Minibinder designs against a Streptomyces helicase associated domain

The target is a helicase associated domain-containing protein from the Streptomyces griseus group, possibly just one domain of it. Its site is a mostly helical surface where hydrophobic side chains lie among arginines, with loops alongside.

Target sequence: MPTPGSKEGGRLPARERAFRRGLAAARSFLEREGHLDVPQRHIEAFDGDHVRLGQWLSNVRRRRSTLSP

Starting minibinder, 93 residues: SKKARAFVEFLFSMYEFLFKMQEKAEKMLEWLEKQGDEDAKQLKRLLERILRIFEKFQEIILEIIIRFARRRRRRARREKREEEEEEKKKKKQ

Predicted complex (target, then binder):
């Protein structure tokens, strides 16, 4: 078994992990409910995980509203 | 329907792809910042403008997903009501 060198200090950016969890939660909600009108306090339970999907969507959409004209 | 689902999955994939490109671009910005010369500063400013465009695309893609899902939901509910009304008419005959 070739060992190209163990990567002991490699870390994924926390932002990427949070984004992917939020996106996966959005996919889960959409598949179940058929829409993405998610209540702000909603927590999506999927894959043994709990994601604050309502807050995640609000934050992503707020980014659009705060962009300069 | 399978086509509508595939379209939504494509949009989610595009959204994720843009996010990955943003992360790579941000790492490049960090590298350019360390170079310190005027050419690197100009390239940094150009790349920052490109990143803002990616952010706008991500917002647009998410809005399309939301609006598309709303339209499908409204259409599905209308079709369900029409089917229920048609069944009621058949029972009365």

The binder met the site with two helices, the first along the target's R15 to E31 and the second across its H35 to D37, L57 and R61. All structures and binding outcomes here were computed, and none was tested by experiment.

1. I66→M weakened predicted binding. In the binder's second helix, I66 had packed against the target's L36 and R61, whereas the variant could not be placed with confidence. A rigid, branched side chain may fit there better than flexible methionine.

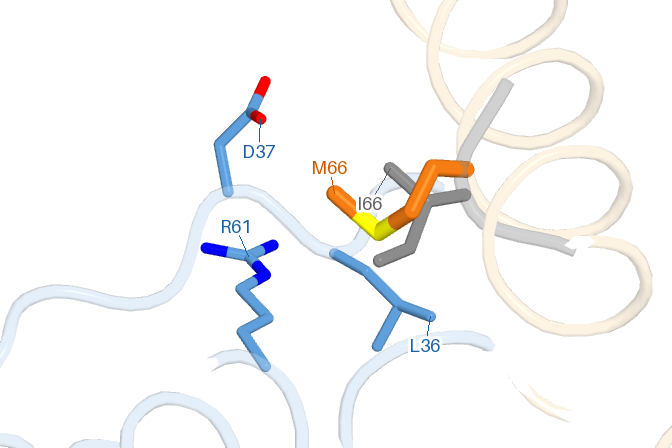
I66→M near target L36, D37 and R61, with the old side chain gray, the new one orange and target residues blue. In every panel, a dashed line is a polar contact in that particular model; the text goes by what most predictions agree on, which may be fewer bonds.

2. E9→R/E23→Y, both in the first helix, made the design less likely to bind, by the model. E9 had formed a salt bridge with target R27, and E23 had grazed target R15. No reliable pose emerged. Charge reversal beside R27 was a plausible cause, though this pair could not establish it.

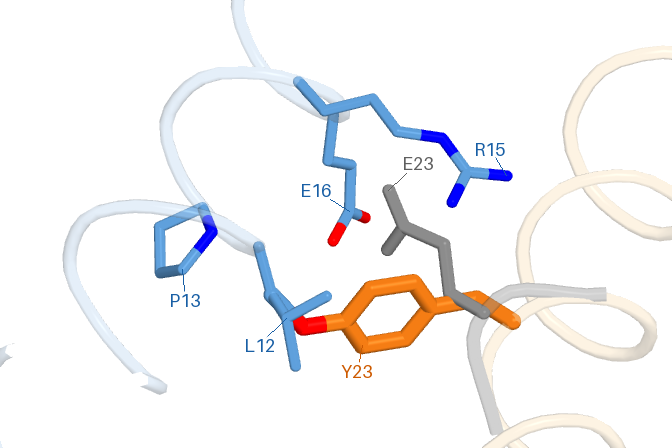
E23→Y beside target L12, P13, R15 and E16.

3. With E26→D/A69→F, predicted binding was weaker and the pose uncertain. The shorter aspartate may have fallen short of E26's salt bridge to target R15. Alternatively, phenylalanine may have crowded target L30, G34 and H35, which the second helix's A69 had only brushed.

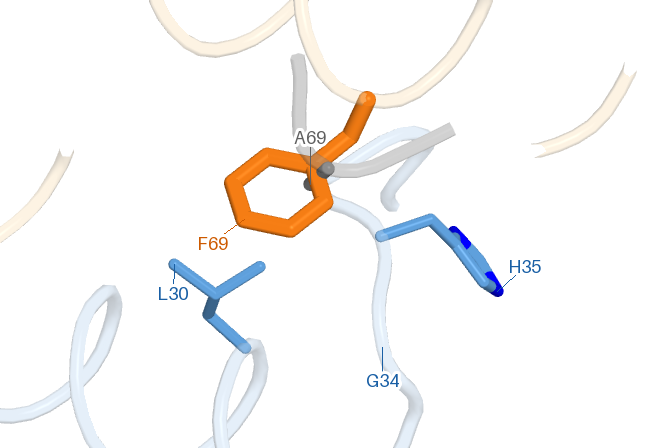
A69→F beside target L30, G34 and H35.

4. F19→L made predicted binding much weaker. The binder's F19, in the first helix, had rested on the target's R15, E16 and F19. Leucine gave no dependable pose, suggesting that this patch needed a broad, flat ring.

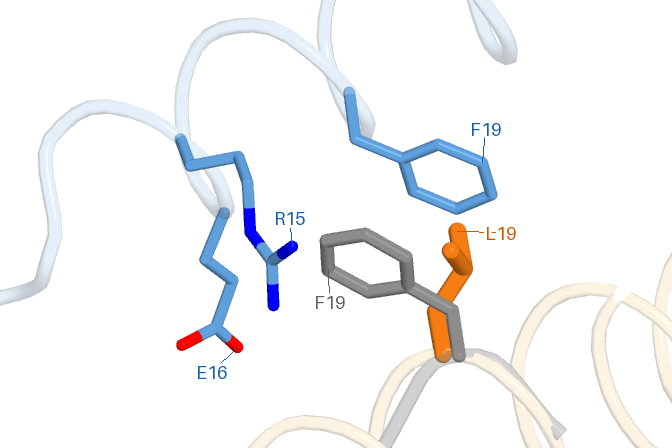
F19→L laid onto the earlier pose, with target R15, E16 and F19.

5. L51→M/E59→H strengthened predicted binding and became the current lead. In the second helix, M51 reached target L67, where leucine had made no lasting contact. H59 hydrogen-bonded to the backbone of target R63, a residue the glutamate had scarcely met. Either addition could have helped.

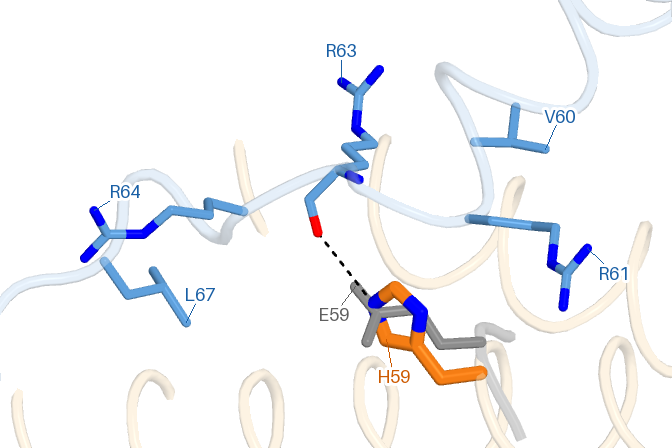
E59→H among target V60, R61, R63, R64 and L67.

6. F12→Y/E55→P left the design far less likely to bind, by the model, with no trustworthy pose. F12 had packed on target L23, R27 and L30, while E55 had hydrogen-bonded to target S65. Tyrosine may have buried a hydroxyl unfavorably, or proline may have disrupted the second helix.

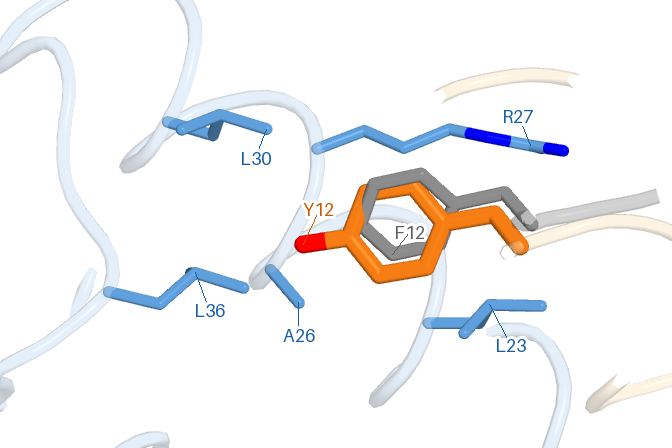
F12→Y laid onto the earlier pose, with target L23, A26, R27, L30 and L36.

7. F19→M also gave much weaker predicted binding. The ring's packing on target R15, E16 and F19 gave way to an unresolved pose. Like leucine, methionine is hydrophobic, so that property alone seemed insufficient.

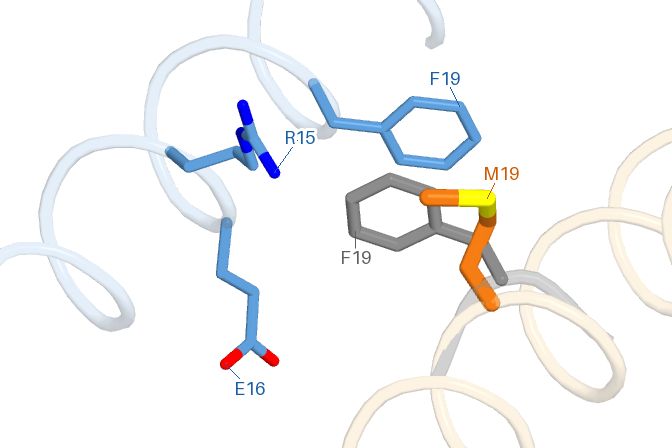
F19→M laid onto the earlier pose, with target R15, E16 and F19.

8. For F19→Y/R70→Y, predicted binding was far weaker and the placement unreliable. Tyrosine kept a ring at 19 but added a hydroxyl, while at 70, in the second helix, it removed the charge that had paired with target D37. Neither substitution could be blamed individually.

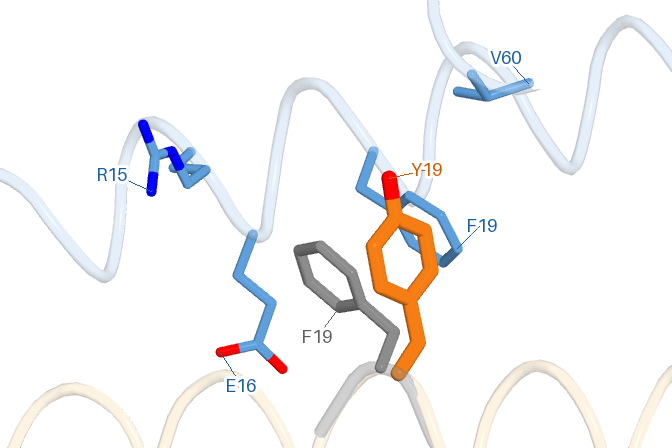
F19→Y laid onto the earlier pose, with target R15, E16, F19 and V60.

9. K20→N/E26→Y was more likely to bind, by the model, and took over as the current lead. In the first helix, K20 had grazed target E16, whereas N20 hydrogen-bonded to target R20. Y26 lightly touched target T66 and L67 as well as R15, which E26 had by then only skimmed. Removing a positive charge near R20 may have helped, but its share of the gain was unknown.

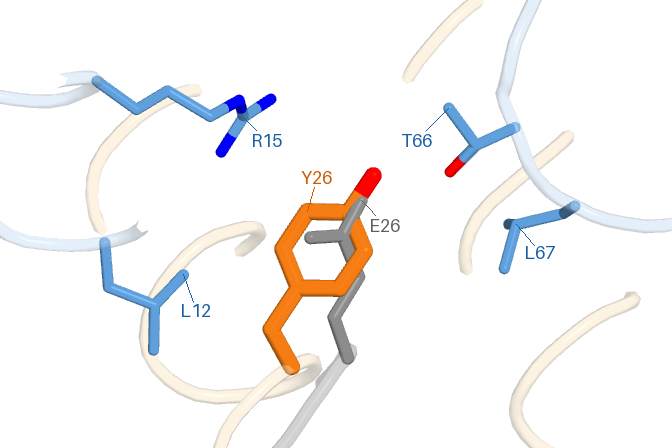
E26→Y beside target L12, R15, T66 and L67.

10. E9→R, now alone, weakened predicted binding sharply and left the pose undetermined. E9 made only slight contact with target R27 in the current lead, so a lost salt bridge could hardly explain this. Repulsion between the two arginines seemed more plausible.

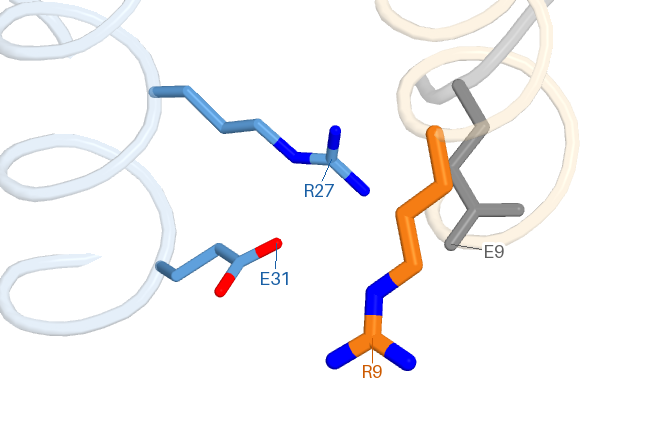
E9→R beside target R27 and E31.

11. After F12→L/E63→L, predicted binding was much weaker. L12 packed on target L36 instead of L23, R27 and L30, and in the second helix E63's salt bridge to target R61 dwindled to a faint touch. The binder shifted: its R5 and V8 gained packing, but its Y15 left target L23 and its E55 lost contacts with target S65. The new packing apparently could not make up for these losses.

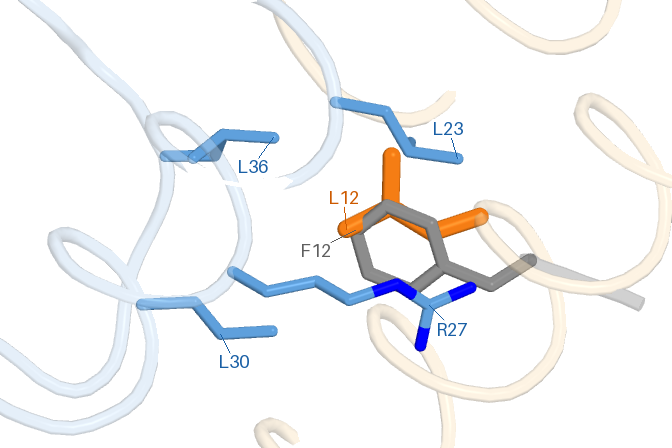
F12→L among target L23, R27, L30 and L36.

12. E16→A/I65→Y made binding far less likely, by the model, and produced no credible pose. The binder's E16 had both packed on target F19 and L23 and paired with target R20, roles alanine is too small and nonpolar to fill. Tyrosine also added bulk to the second helix where I65 had just reached target L36, so the cause remained ambiguous.

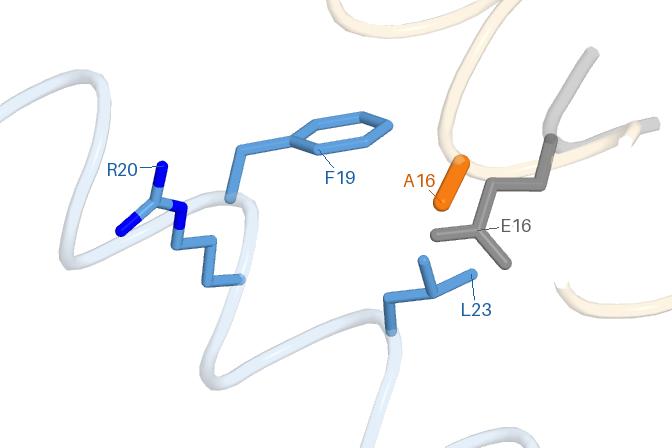
E16→A beside target F19, R20 and L23.

13. Predicted binding was weaker with E23→A/L62→I. E23 had formed a salt bridge with target R15 and packed on target E16 despite their like charges, while alanine held no stable contact. In the second helix, I62 kept leucine's packing on target R61 but lost L57. Either loss could have mattered.

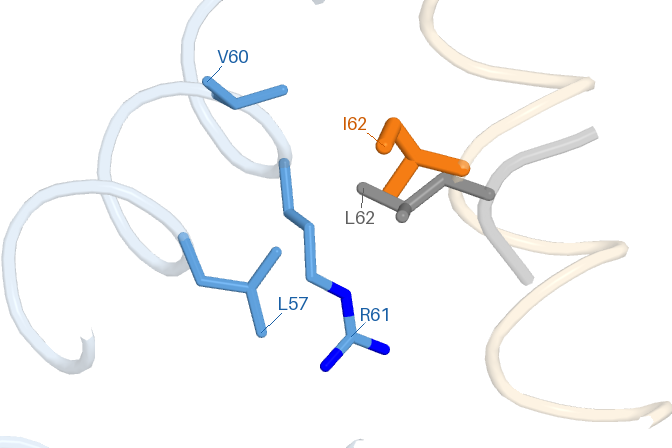
L62→I beside target L57, V60 and R61.

14. E55→M left predicted binding essentially unchanged, and the current lead stayed. Hydrogen bonds and packing with target S65 were exchanged for packing on target R63. The polar contacts at this position therefore seemed replaceable.

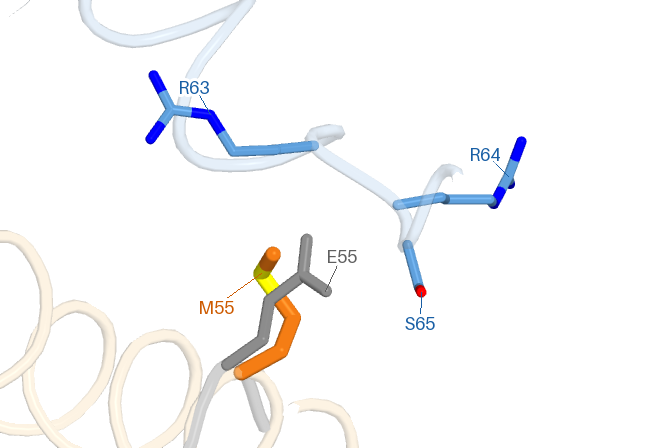
E55→M beside target R63, R64 and S65.

15. F19→M/N20→H resulted in far weaker predicted binding, with the pose in doubt. The binder's F19 had packed on target E16 and F19, and N20 had hydrogen-bonded to target R20. Since methionine at 19 had been damaging alone, little could be inferred about histidine.

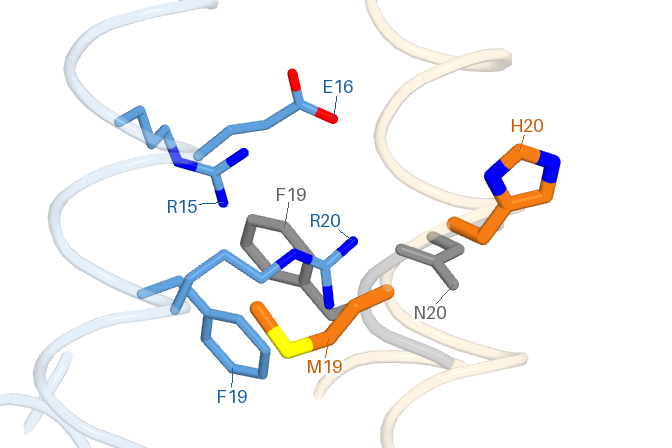
F19→M/N20→H laid onto the earlier pose, with target R15, E16, F19 and R20.

16. F19→M/E63→L was much less likely to bind, by the model, and could not be positioned reliably. It removed both the ring against target E16 and F19 and the acid paired with target R61. Losing the ring could have sufficed, leaving the cost of E63→L unsettled.

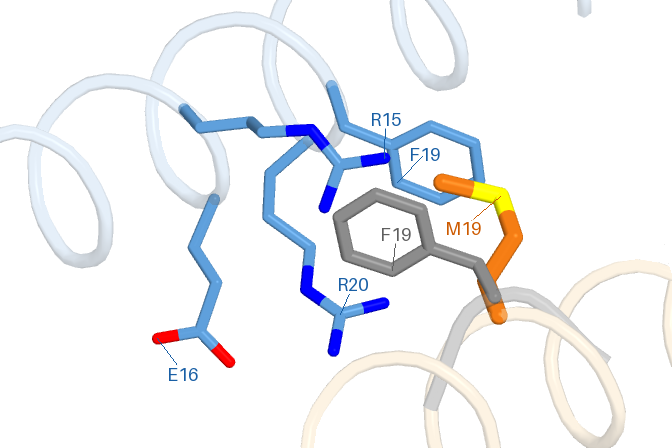
F19→M laid onto the earlier pose, with target R15, E16, F19 and R20.

17. With Q22→W/K27→R, predicted binding stayed about level, and neither substitution was kept. In the first helix, W22 packed on target R15, T66 and L67, where glutamine had lacked a consistent partner, and R27 retained lysine's packing on target L12. The binder's E55 traded its bond to the target's S65 backbone for bonds to T66. The contacts did not explain why the extra packing brought no gain.

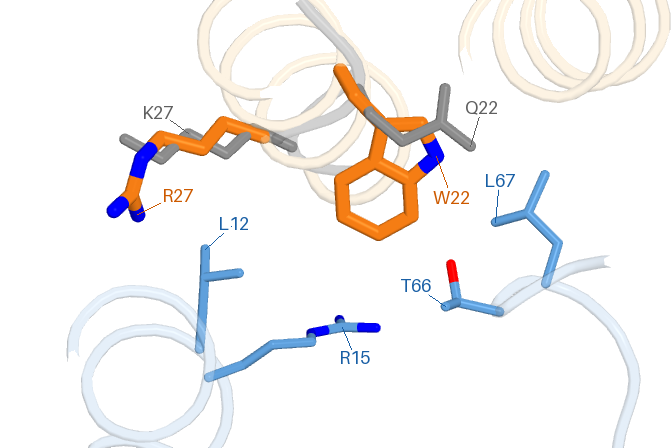
Q22→W/K27→R beside target L12, R15, T66 and L67.

18. F19→L, repeated on the current lead, again greatly weakened predicted binding. The pose shifted, and L19 left target E16 and F19 to pack on R20, with a backbone hydrogen bond to it. The binder's E23 switched its salt bridge from target R15 to R20, its Y15 lost target F19, and its E16 lost target L23. Although the binder's Y26 and H59 found new packing, the ring seemed necessary to hold the first helix in place.

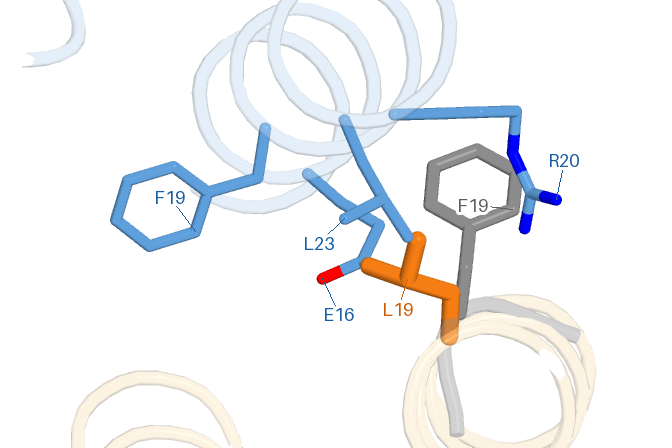
F19→L with the old binder laid onto the new pose, beside target E16, F19, R20 and L23.

19. L62→M strengthened predicted binding and was kept. Leucine had packed on target L57 and R61, whereas methionine packed on W56, L57 and V60. Its longer, unbranched chain probably reached further into this hydrophobic patch, from which isoleucine had partly withdrawn. The gain came even though the binder's E55 lost packing and a backbone hydrogen bond with target S65.

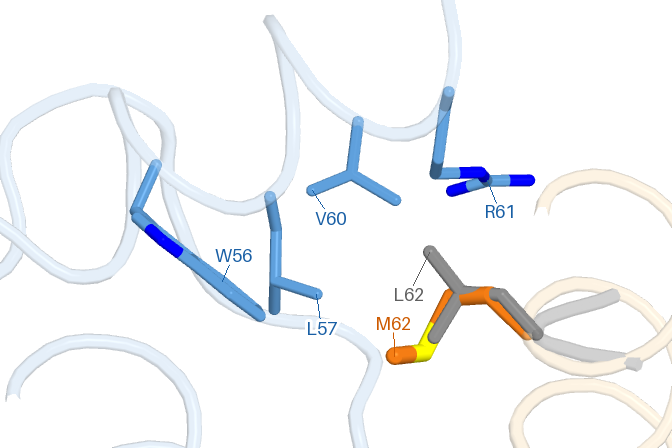
L62→M among target W56, L57, V60 and R61.

Design 19 was the best overall, carrying K20→N/E26→Y/L51→M/E59→H/L62→M. Its interface was modelled with confidence, and its predicted binding was far stronger than the starting design's.

Final sequence: SKKARAFVEFLFSMYEFLFNMQEKAYKMLEWLEKQGDEDAKQLKRLLERIMRIFEKFQHIIMEIIIRFARRRRRRARREKREEEEEEKKKKKQ

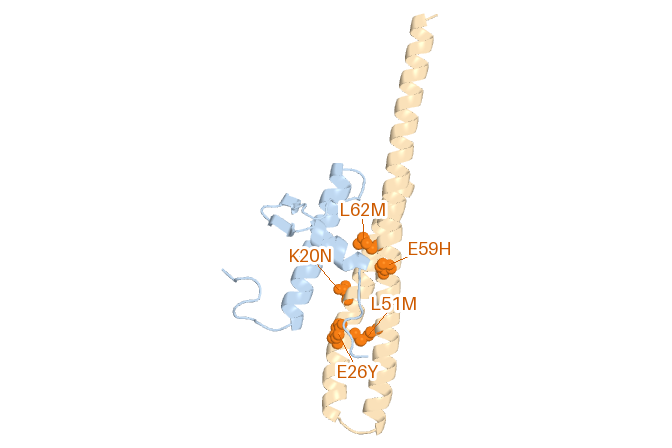
The final complex, with the target pale blue, the binder pale orange and side chains that differ from the start as orange spheres.

The predictions favored a hydrophobic center on both binder helices. In the first, the clearest preference was for phenylalanine at 19, against target R15, E16 and F19. Beside it, F12 covered target L23, R27 and L30, and Y15 covered target F19, L23 and V60, though neither was changed alone. In the second, methionine was favored at 62, against target W56, L57 and V60, and isoleucine at 66, against target L36 and R61.

Around that center, the favored design answered the target's charges. Binder E16, E23 and E63 paired with target R20, R15 and R61, respectively, and neutral N20 hydrogen-bonded to R20. Binder Y26 packed on target R15, while R70 and R73 engaged target D37 and H35. Support for these choices came from modelled contacts and paired substitutions, so their individual worth remained uncertain, as did that of M51 and H59.

The predictions argued most directly against leucine or methionine at binder position 19, arginine at 9 and methionine at 66. Exchanging contacts at 55, or adding bulk at 22 and 27, offered no predicted benefit.